The target is a pyridoxamine-phosphate oxidase from Cyclobacteriaceae, or possibly one domain of it, and the binder is a nanobody.

Target sequence: MLIKKEYSYDTSFQAIKHELHRGVLDKKHPFRFVVLSTIGVHGPDSRYTVLRAVDEGLHFFIYTDSRSEKVKELQAQPFAALLFYHPKKRFQVRIQVKSLIHHQNDIAQQHWKKVQGEGRKAYNSILSPGTSIEIPDEAFAWNENLEDFFFFTVLELIPSSIELLQLNALEHLRIKFTAVNDQWSGQWLAP

Starting nanobody: QVQLVESGGGLVQAGGSLRLSCAASGFTFRDSSMYWYRQAPGKEREWVAAISSDGSITRYADSVKGRFTISRDNAKNTVYLQMNSLKPEDTAVYYCNVDVYSRSKGLNEYWGQGTQVTVSA

Backbone model:
């Protein structure tokens, strides 16, 4: 369990904030993988993504390819949701976010320095993500110059609300935090 | 078995300094992020500081930022908390904490027994 019903709002918020930071600090932490939900042409669209960073302002950073469907969707509608689940502590965190897309700018370049070696192939594929192919081997082709980051894209995700649902048999806890003027205010909810 | 043993606590006057140590064993220390928590009398345990496995990333609770510094020595399997400009509200038991991965159990959280820090006015 992450929180108790006796916690103050501030104590609960700091516990959630800290657990989100653990997801970046430890590569084995379950929050390394997060569901990103976007507004797609056919309704909601969702996929797992890798959480790359969480800064001290609780901005979330995800790496992707500028040619991907998720980037096109966020360009059209910048609002999204993040969903985290901790299987051992048995809680989820749901976060409403607004995206900033960094592509071929200073922020993208700064993060590109953190992508090393063969990992750079993921952002230098010849075929764009989602391209129809006849056999899987057609997708295994990369640009020769892995120093280039033409398609590398950093999603900066700025939270407006953070909601925890903690599971404990018949005593589930649900708490929501909303950002107003750079301040977070909490509210208990019925689970 | 995972063991975390804190030391370096004591009585200090406000404005003073202390350095806490946590000796770790029973897991691959260089692969794990390390954490400090504290628990003041009558309060819940709260996070204080975090350090990544290679030491390149540190994070601090707002209440200690600028006064406390977390560091680690992977050769000695030890994490440190340098506490400067101590205040009476820093009085607490300080705990070392780690998440350890195993194939059979997945990611599990471990705690030390704690070391008392008392800051007099």
């Amino acid at each position: 369990m992450l929180i108790k019903k006796e916690y103050s709002y501030d104590t609960s918020f700091q516990a959630i904030k800290h657990e989100l930071h653990r997801g970046v600090l430890d590569k084995k932490h379950p929050f390394r993988f997060v569901v990103l939900s976007t507004i797609g042409v056919h309704g909601p669209d969702s996929r797992y993504t890798v959480l790359r960073a969480v800064d001290e302002g609780l901005h979330f950073f995800i790496y992707t390819d500028s040619r991907s469907e998720k980037v096109k969707e966020l360009q059209a509608q910048p609002f999204a949701a993040l969903l985290f689940y901790h299987p051992k502590k048995r809680f989820q965190v749901r976060i409403q976010v607004k995206s900033l897309i960094h592509h071929q700018n200073d922020i993208a370049q700064q993060h590109w320095k953190k992508v090393q070696g063969e990992g750079r192939k993921a952002y230098n594929s010849i075929l764009s993500p989602g391209t129809s192919i006849e056999i899987p081997d057609e997708a295994f082709a990369w640009n020769e110059n892995l120093e280039d980051f033409f398609f590398f894209t950093v999603l900066e995700l700025i939270p407006s609300s953070i909601e925890l649902l903690q599971l404990n048999a018949l005593e589930h806890l649900r708490i929501k935090f909303t950002a107003v003027n750079d301040q977070w205010s909490g509210q208990w909810l019925a689970p | 078995q995972v063991q975390l043993v804190e030391s370096g606590g004591g009585l200090v006057q406000a404005g003073g300094s202390l350095r806490l140590s946590c000796a770790a064993s029973g897991f691959t220390f260089r692969d794990s992020s390390m954490y400090w928590y504290r628990q003041a009398p009558g309060k819940e345990r709260e996070w204080v500081a975090a350090i990544s496995s290679d030491g390149s990333i540190t994070r601090y609770a707002d209440s200690v930022k600028g006064r406390f510094t977390i560091s680690r020595d992977n050769a000695k399997n030890t994490v440190y908390l340098q506490m400067n400009s101590l205040k009476p509200e820093d009085t607490a038991v300080y705990y070392c904490n780690v998440d350890v991965y195993s194939r059979s159990k997945g990611l599990n959280e471990y705690w030390g027994q704690g070391t008392q820090v008392t800051v007099s006015a």

Residues are numbered sequentially along each chain, without an antibody numbering scheme. The site centres on a target helix bearing His18, Arg22 and Leu25, and the following loop with Asp26, Lys28 and His29. The target's Val54, Lys88 and Lys89 also border the binder. All structures and binding effects here are computed and would need to be confirmed by experiment. Each step mutates the incumbent, the best nanobody so far.

The first step puts valine in place of Tyr35, aspartate in place of Ser52, asparagine in place of Ile57 and proline in place of Thr58. The variant is expected to be a weaker binder. No reliable pose emerges. In the incumbent, Tyr35 rests against the target's His18 and Arg22, and Ile57 against its Leu25. Shrinking one and making the other polar may cost that packing, though the mutations cannot be judged separately.

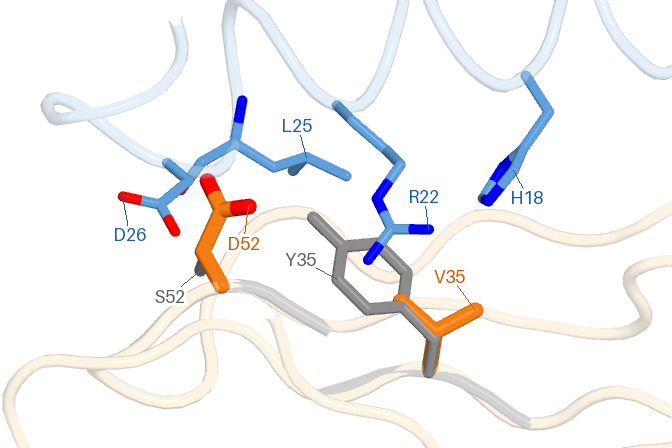
Valine for Tyr35 and aspartate for Ser52, overlaid on the incumbent's pose, with old side chains gray, new ones orange and the target's His18, Arg22, Leu25 and Asp26 blue. Here and below, any dashes link polar atoms that lie close in one sampled model; only those that persist from model to model count as bonds in the text.

With lysine in place of Arg59 and asparagine in place of Val98, computed binding is essentially unchanged. Lysine keeps arginine's hydrogen bond to the backbone of the target's Val54 and also leans on Leu25, while position 98 still only grazes Arg22. Either long, basic side chain seems to serve at 59. The incumbent stays.

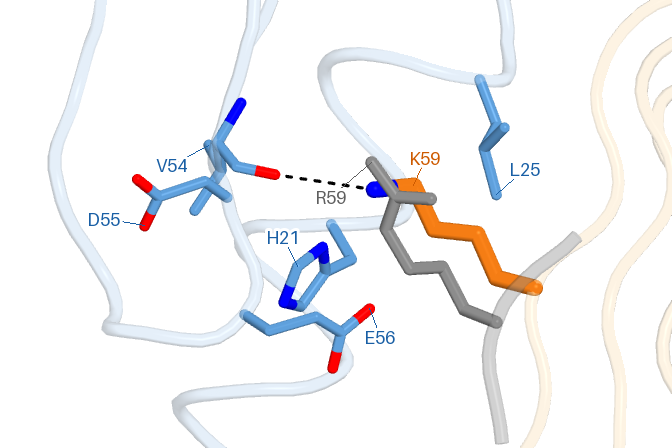
Lysine for Arg59, beside the target's His21, Leu25 and Val54.

The next step introduces asparagine in place of Ser52, valine in place of Ile57, glutamate in place of Tyr101 and aspartate in place of Glu109. Together they are predicted to weaken binding. The incumbent's Tyr101 lies against the target's Lys28, and Glu109 forms salt bridges with Arg22 and Lys89. Glutamate might complement Lys28 in charge, but it lacks the ring's broad surface. With no dependable pose, the cause stays open.

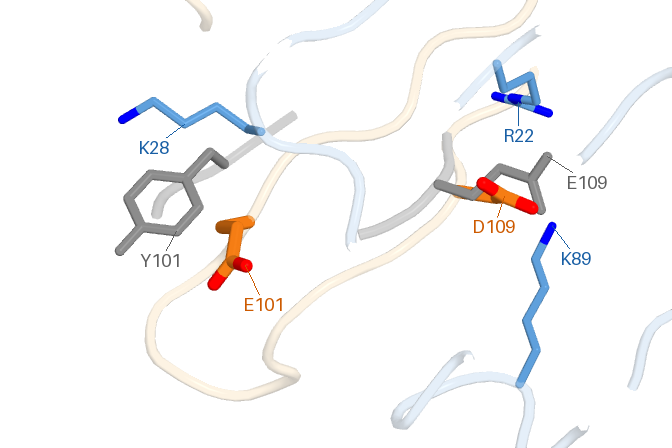
Aspartate for Glu109 and glutamate for Tyr101, overlaid on the incumbent's pose near the target's Arg22, Lys28 and Lys89.

Lysine in place of Ser33, histidine in place of Tyr35, lysine in place of Asp99 and tyrosine in place of Asn108 are jointly predicted to be harmful. The variant cannot be placed with confidence. Ser33 had hydrogen-bonded to the backbone of the target's Leu25, and Asp99 had paired with Arg22. Added positive charge near that arginine is a plausible liability.

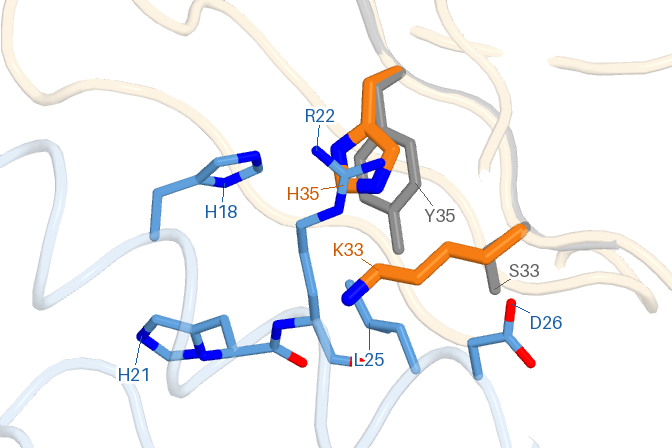
Lysine for Ser33 and histidine for Tyr35, overlaid on the incumbent's pose by the target's His18, Arg22, Leu25 and Asp26.

With arginine in place of Ser52 and alanine in place of Arg59, computed binding goes down. The pose becomes uncertain. Alanine cannot donate the side-chain hydrogen bond to the target's Val54, and arginine may be too large where serine just brushed Leu25. Either could be responsible.

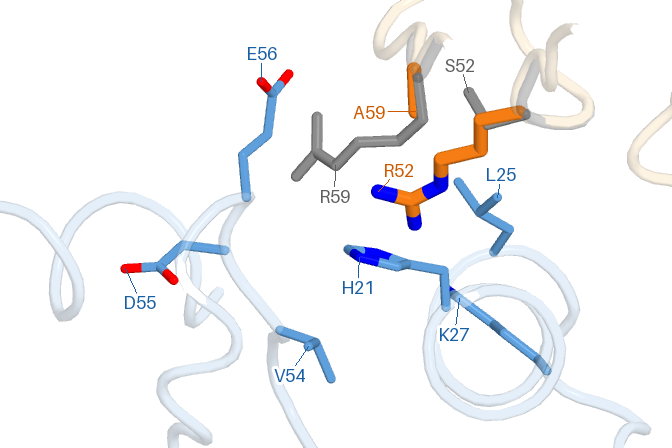
Alanine for Arg59 and arginine for Ser52, overlaid on the incumbent's pose near the target's Leu25, Lys27 and Val54.

Valine in place of Ile57, on its own, is predicted to be harmless. The shorter branched side chain still meets the target's Leu25, so isoleucine's extra carbon appears dispensable. With no clear gain, the incumbent is retained.

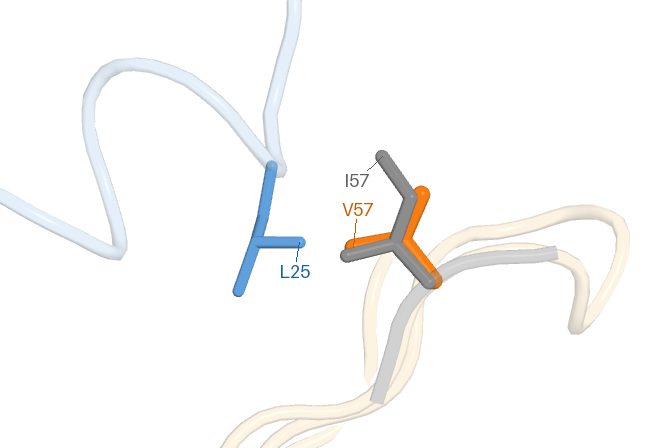
Valine for Ile57, next to the target's Leu25.

A variant with histidine in place of Ser33, phenylalanine in place of Ile57, asparagine in place of Lys105 and serine in place of Asn108 is predicted to bind more weakly. It has no convincing pose. Positions 105 and 108 had only skimmed the target's Lys88, whereas 33 and 57 both pressed on Leu25. Rings at those two positions may crowd the leucine.

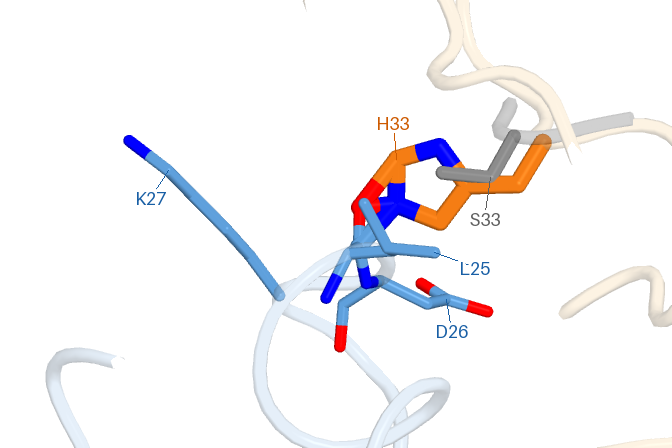
Histidine for Ser33, with the target's Leu25, Asp26 and Lys27.

Histidine in place of Ser52, lysine in place of Arg59, phenylalanine in place of Gly106 and valine in place of Leu107 give what is expected to be a weaker binder. Its placement is unresolved. Lys59 was tolerated earlier, which points toward the others. Gly106 has no lasting target contact but may let the CDR3 loop bend, and valine may not reach the target's Lys28 as Leu107 does.

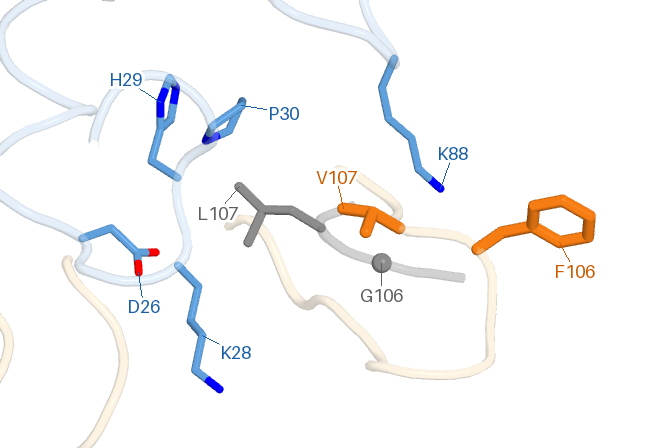
Valine for Leu107 and phenylalanine for Gly106, overlaid on the incumbent's pose by the target's Lys28, His29 and Lys88.

Serine in place of Asp99 is predicted to strengthen binding greatly. The aspartate formed a salt bridge with the target's Arg22 but also sat close to the like charge of Asp26. Neutral serine hydrogen-bonds to both and nestles against Asp26. The binder's Tyr35 gains contact with Leu25 and a hydrogen bond to Asp26 as well. Relief from repulsion apparently outweighs the lost salt bridge, and this variant becomes the incumbent.

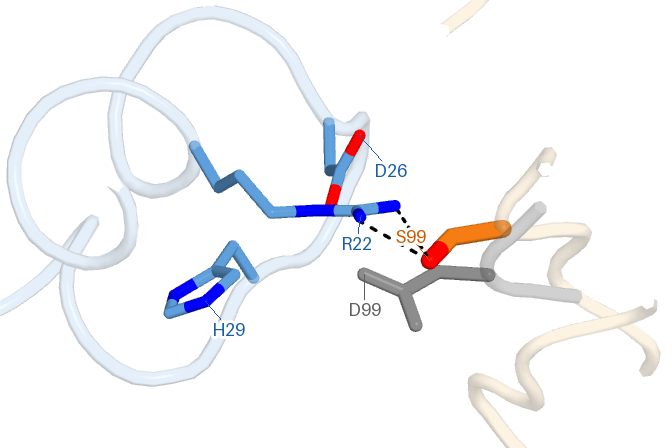
Serine for Asp99, among the target's Arg22, Asp26 and His29.

With glycine in place of Asn97 and tyrosine in place of Leu107, computed binding goes up. Glycine gives up a hydrogen bond to the target's Arg22. Tyrosine keeps leucine's contact with His29 and the backbone hydrogen bond to Lys88, while also covering Lys28 and hydrogen-bonding to Asp26. The binder's Tyr35 shifts its hydrogen bond from Asp26 to Arg22, and Ser33 loses its bond to the Leu25 backbone. Neither mutation can be credited alone, and both are carried forward.

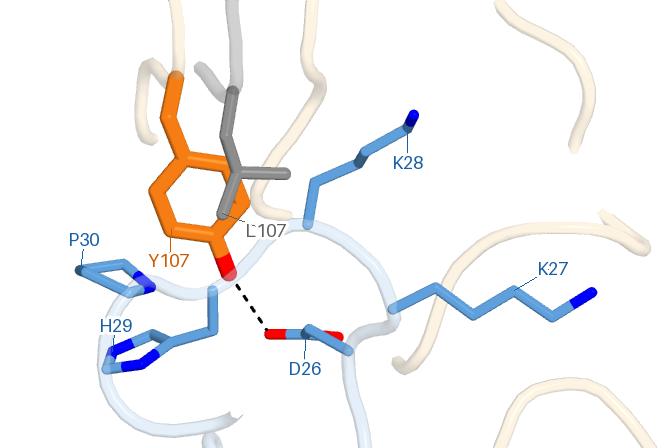
Tyrosine for Leu107, against the target's Asp26, Lys28 and His29.

Valine in place of Ile57, tried in this new background, leaves computed binding about level. Either side chain supplies a hydrophobic partner for the target's Leu25, and the incumbent keeps isoleucine.

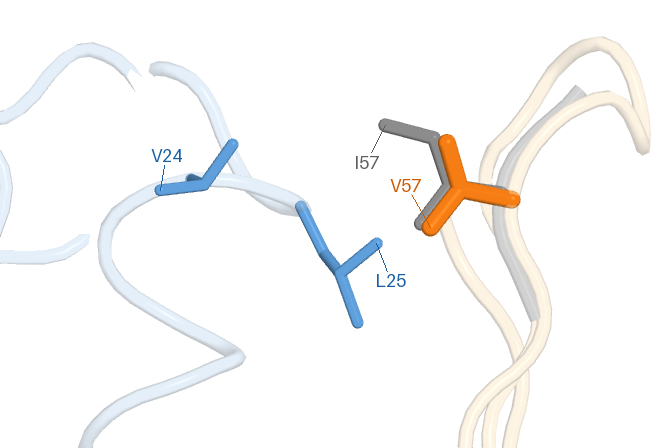
Valine for Ile57, near the target's Val24 and Leu25.

Serine in place of Arg30 is predicted to make little difference. Neither residue engages the target consistently, which probably explains why losing this CDR1 charge matters so little. The mutation is not kept.

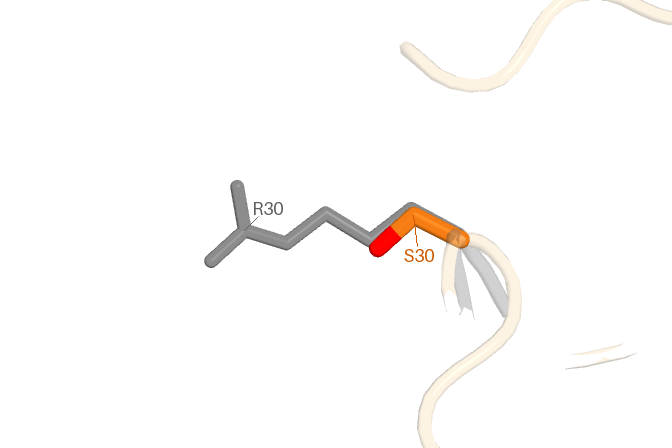
Serine for Arg30, with no target residue near enough to be drawn.

Threonine in place of Ser33, asparagine in place of Ser52, aspartate in place of Asn108 and aspartate in place of Glu109 are predicted to weaken binding sharply. Position 33 trades a hydrogen bond to the target's Asp26 for one to the Leu25 backbone, and position 108 loses its hydrogen bond to Lys88. Asn52 remains peripheral, and Asp109 preserves the salt bridges to Arg22 and Lys89. These modest shifts do not readily explain so large a drop.

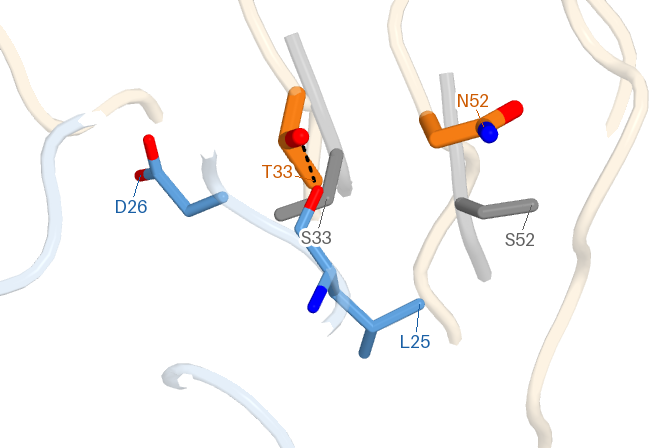
Threonine for Ser33 and asparagine for Ser52, beside the target's Leu25 and Asp26.

Lysine in place of Tyr35 is expected to make a much weaker binder. No trustworthy pose remains. Tyrosine had lain against the target's His18 and Arg22 and hydrogen-bonded to the latter. Lysine probably fits poorly because it removes a flat packing surface and brings positive charge up to the arginine.

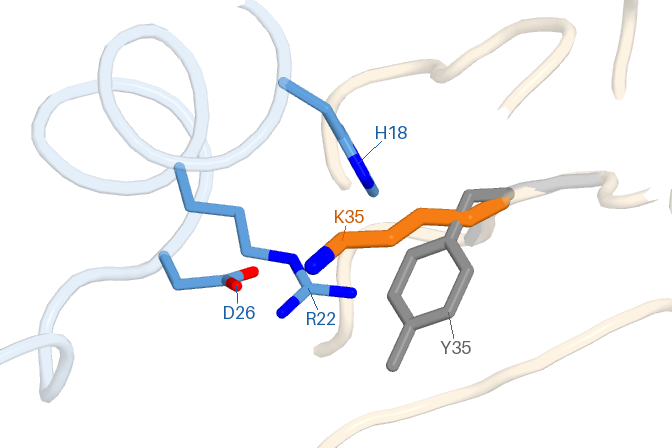
Lysine for Tyr35, overlaid on the incumbent's pose near the target's His18, Arg22 and Asp26.

With phenylalanine in place of Tyr35, proline in place of Ile51, leucine in place of Tyr101 and valine in place of Tyr107, computed binding goes down steeply. The model finds no settled pose. The lost tyrosines had hydrogen-bonded to the target's Arg22 and Asp26 and covered Lys28 and His29. Proline could also distort the binder's strand leading into CDR2, so the blame cannot be assigned.

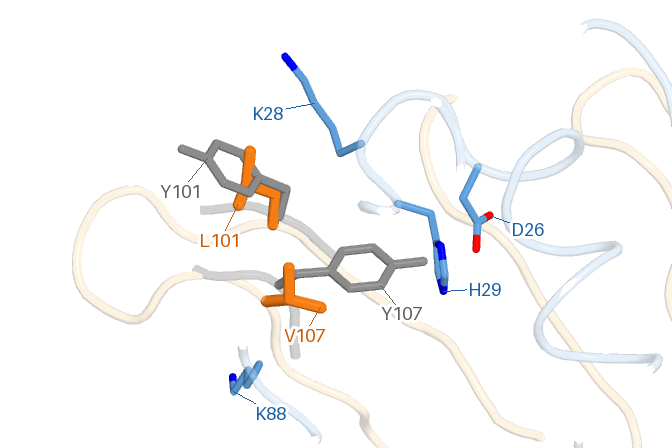
Valine for Tyr107 and leucine for Tyr101, overlaid on the incumbent's pose by the target's Asp26, Lys28, His29 and Lys88.

A variant with tryptophan in place of Tyr35, valine in place of Ile57, leucine in place of Tyr107 and aspartate in place of Glu109 is predicted to bind more tightly. Tryptophan lies against the target's His18 and Arg22 without tyrosine's hydrogen bond, while the binder's Ser99 regains one to Arg22. Leu107 lets go of Asp26 and Lys28 but holds His29 and Lys88. Val57 and Asp109 retain their predecessors' contacts. The broader ring at 35 may be the benefit, though no variant isolates it. All four mutations are kept.

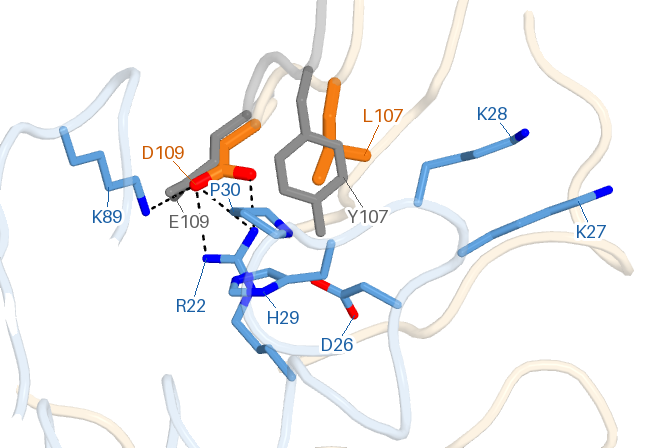
Leucine for Tyr107 and aspartate for Glu109, with the target's Arg22, Asp26, His29 and Lys89.

This nanobody is the best overall, with a confidently modelled interface and far stronger predicted binding than the start. It differs from the starting design by Trp35, Val57, Gly97, Ser99 and Asp109.

Final nanobody: QVQLVESGGGLVQAGGSLRLSCAASGFTFRDSSMWWYRQAPGKEREWVAAISSDGSVTRYADSVKGRFTISRDNAKNTVYLQMNSLKPEDTAVYYCGVSVYSRSKGLNDYWGQGTQVTVSA

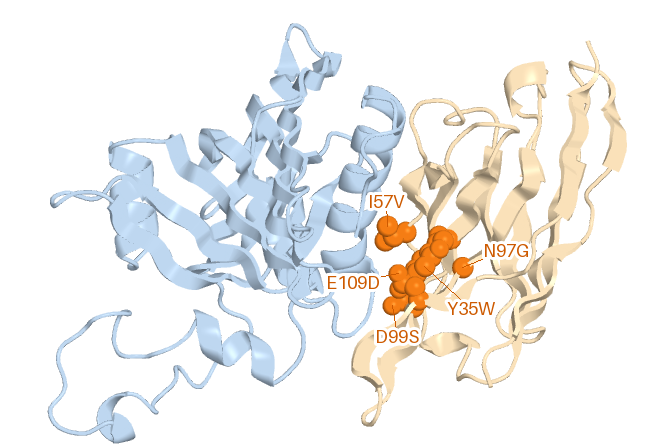
The final complex, with the target pale blue, the binder pale orange and side chains that differ from the start as orange spheres.

The predictions favor an aromatic face against the target's His18 and Arg22, supplied by tryptophan or tyrosine at binder position 35 and supported at His18 by the framework's Tyr37 and Trp47. At 99, between the target's Arg22 and Asp26, they favor a small, neutral hydrogen-bonding side chain. Acid is better placed at 109, where glutamate or aspartate reaches Arg22 and Lys89.

Around this core, the favored designs meet the target's Leu25 with serine at 33 and isoleucine or valine at 57, and its Val54 backbone with a long, basic side chain at 59. They keep Tyr101 against Lys28 and leucine or tyrosine at 107 against His29. The clearest things to avoid are lysine at 35 and aspartate at 99. Replacing Ser33 or Ser52, or putting valine at 107, also accompanies weaker predicted binding, but always alongside other mutations, so those cautions are less certain.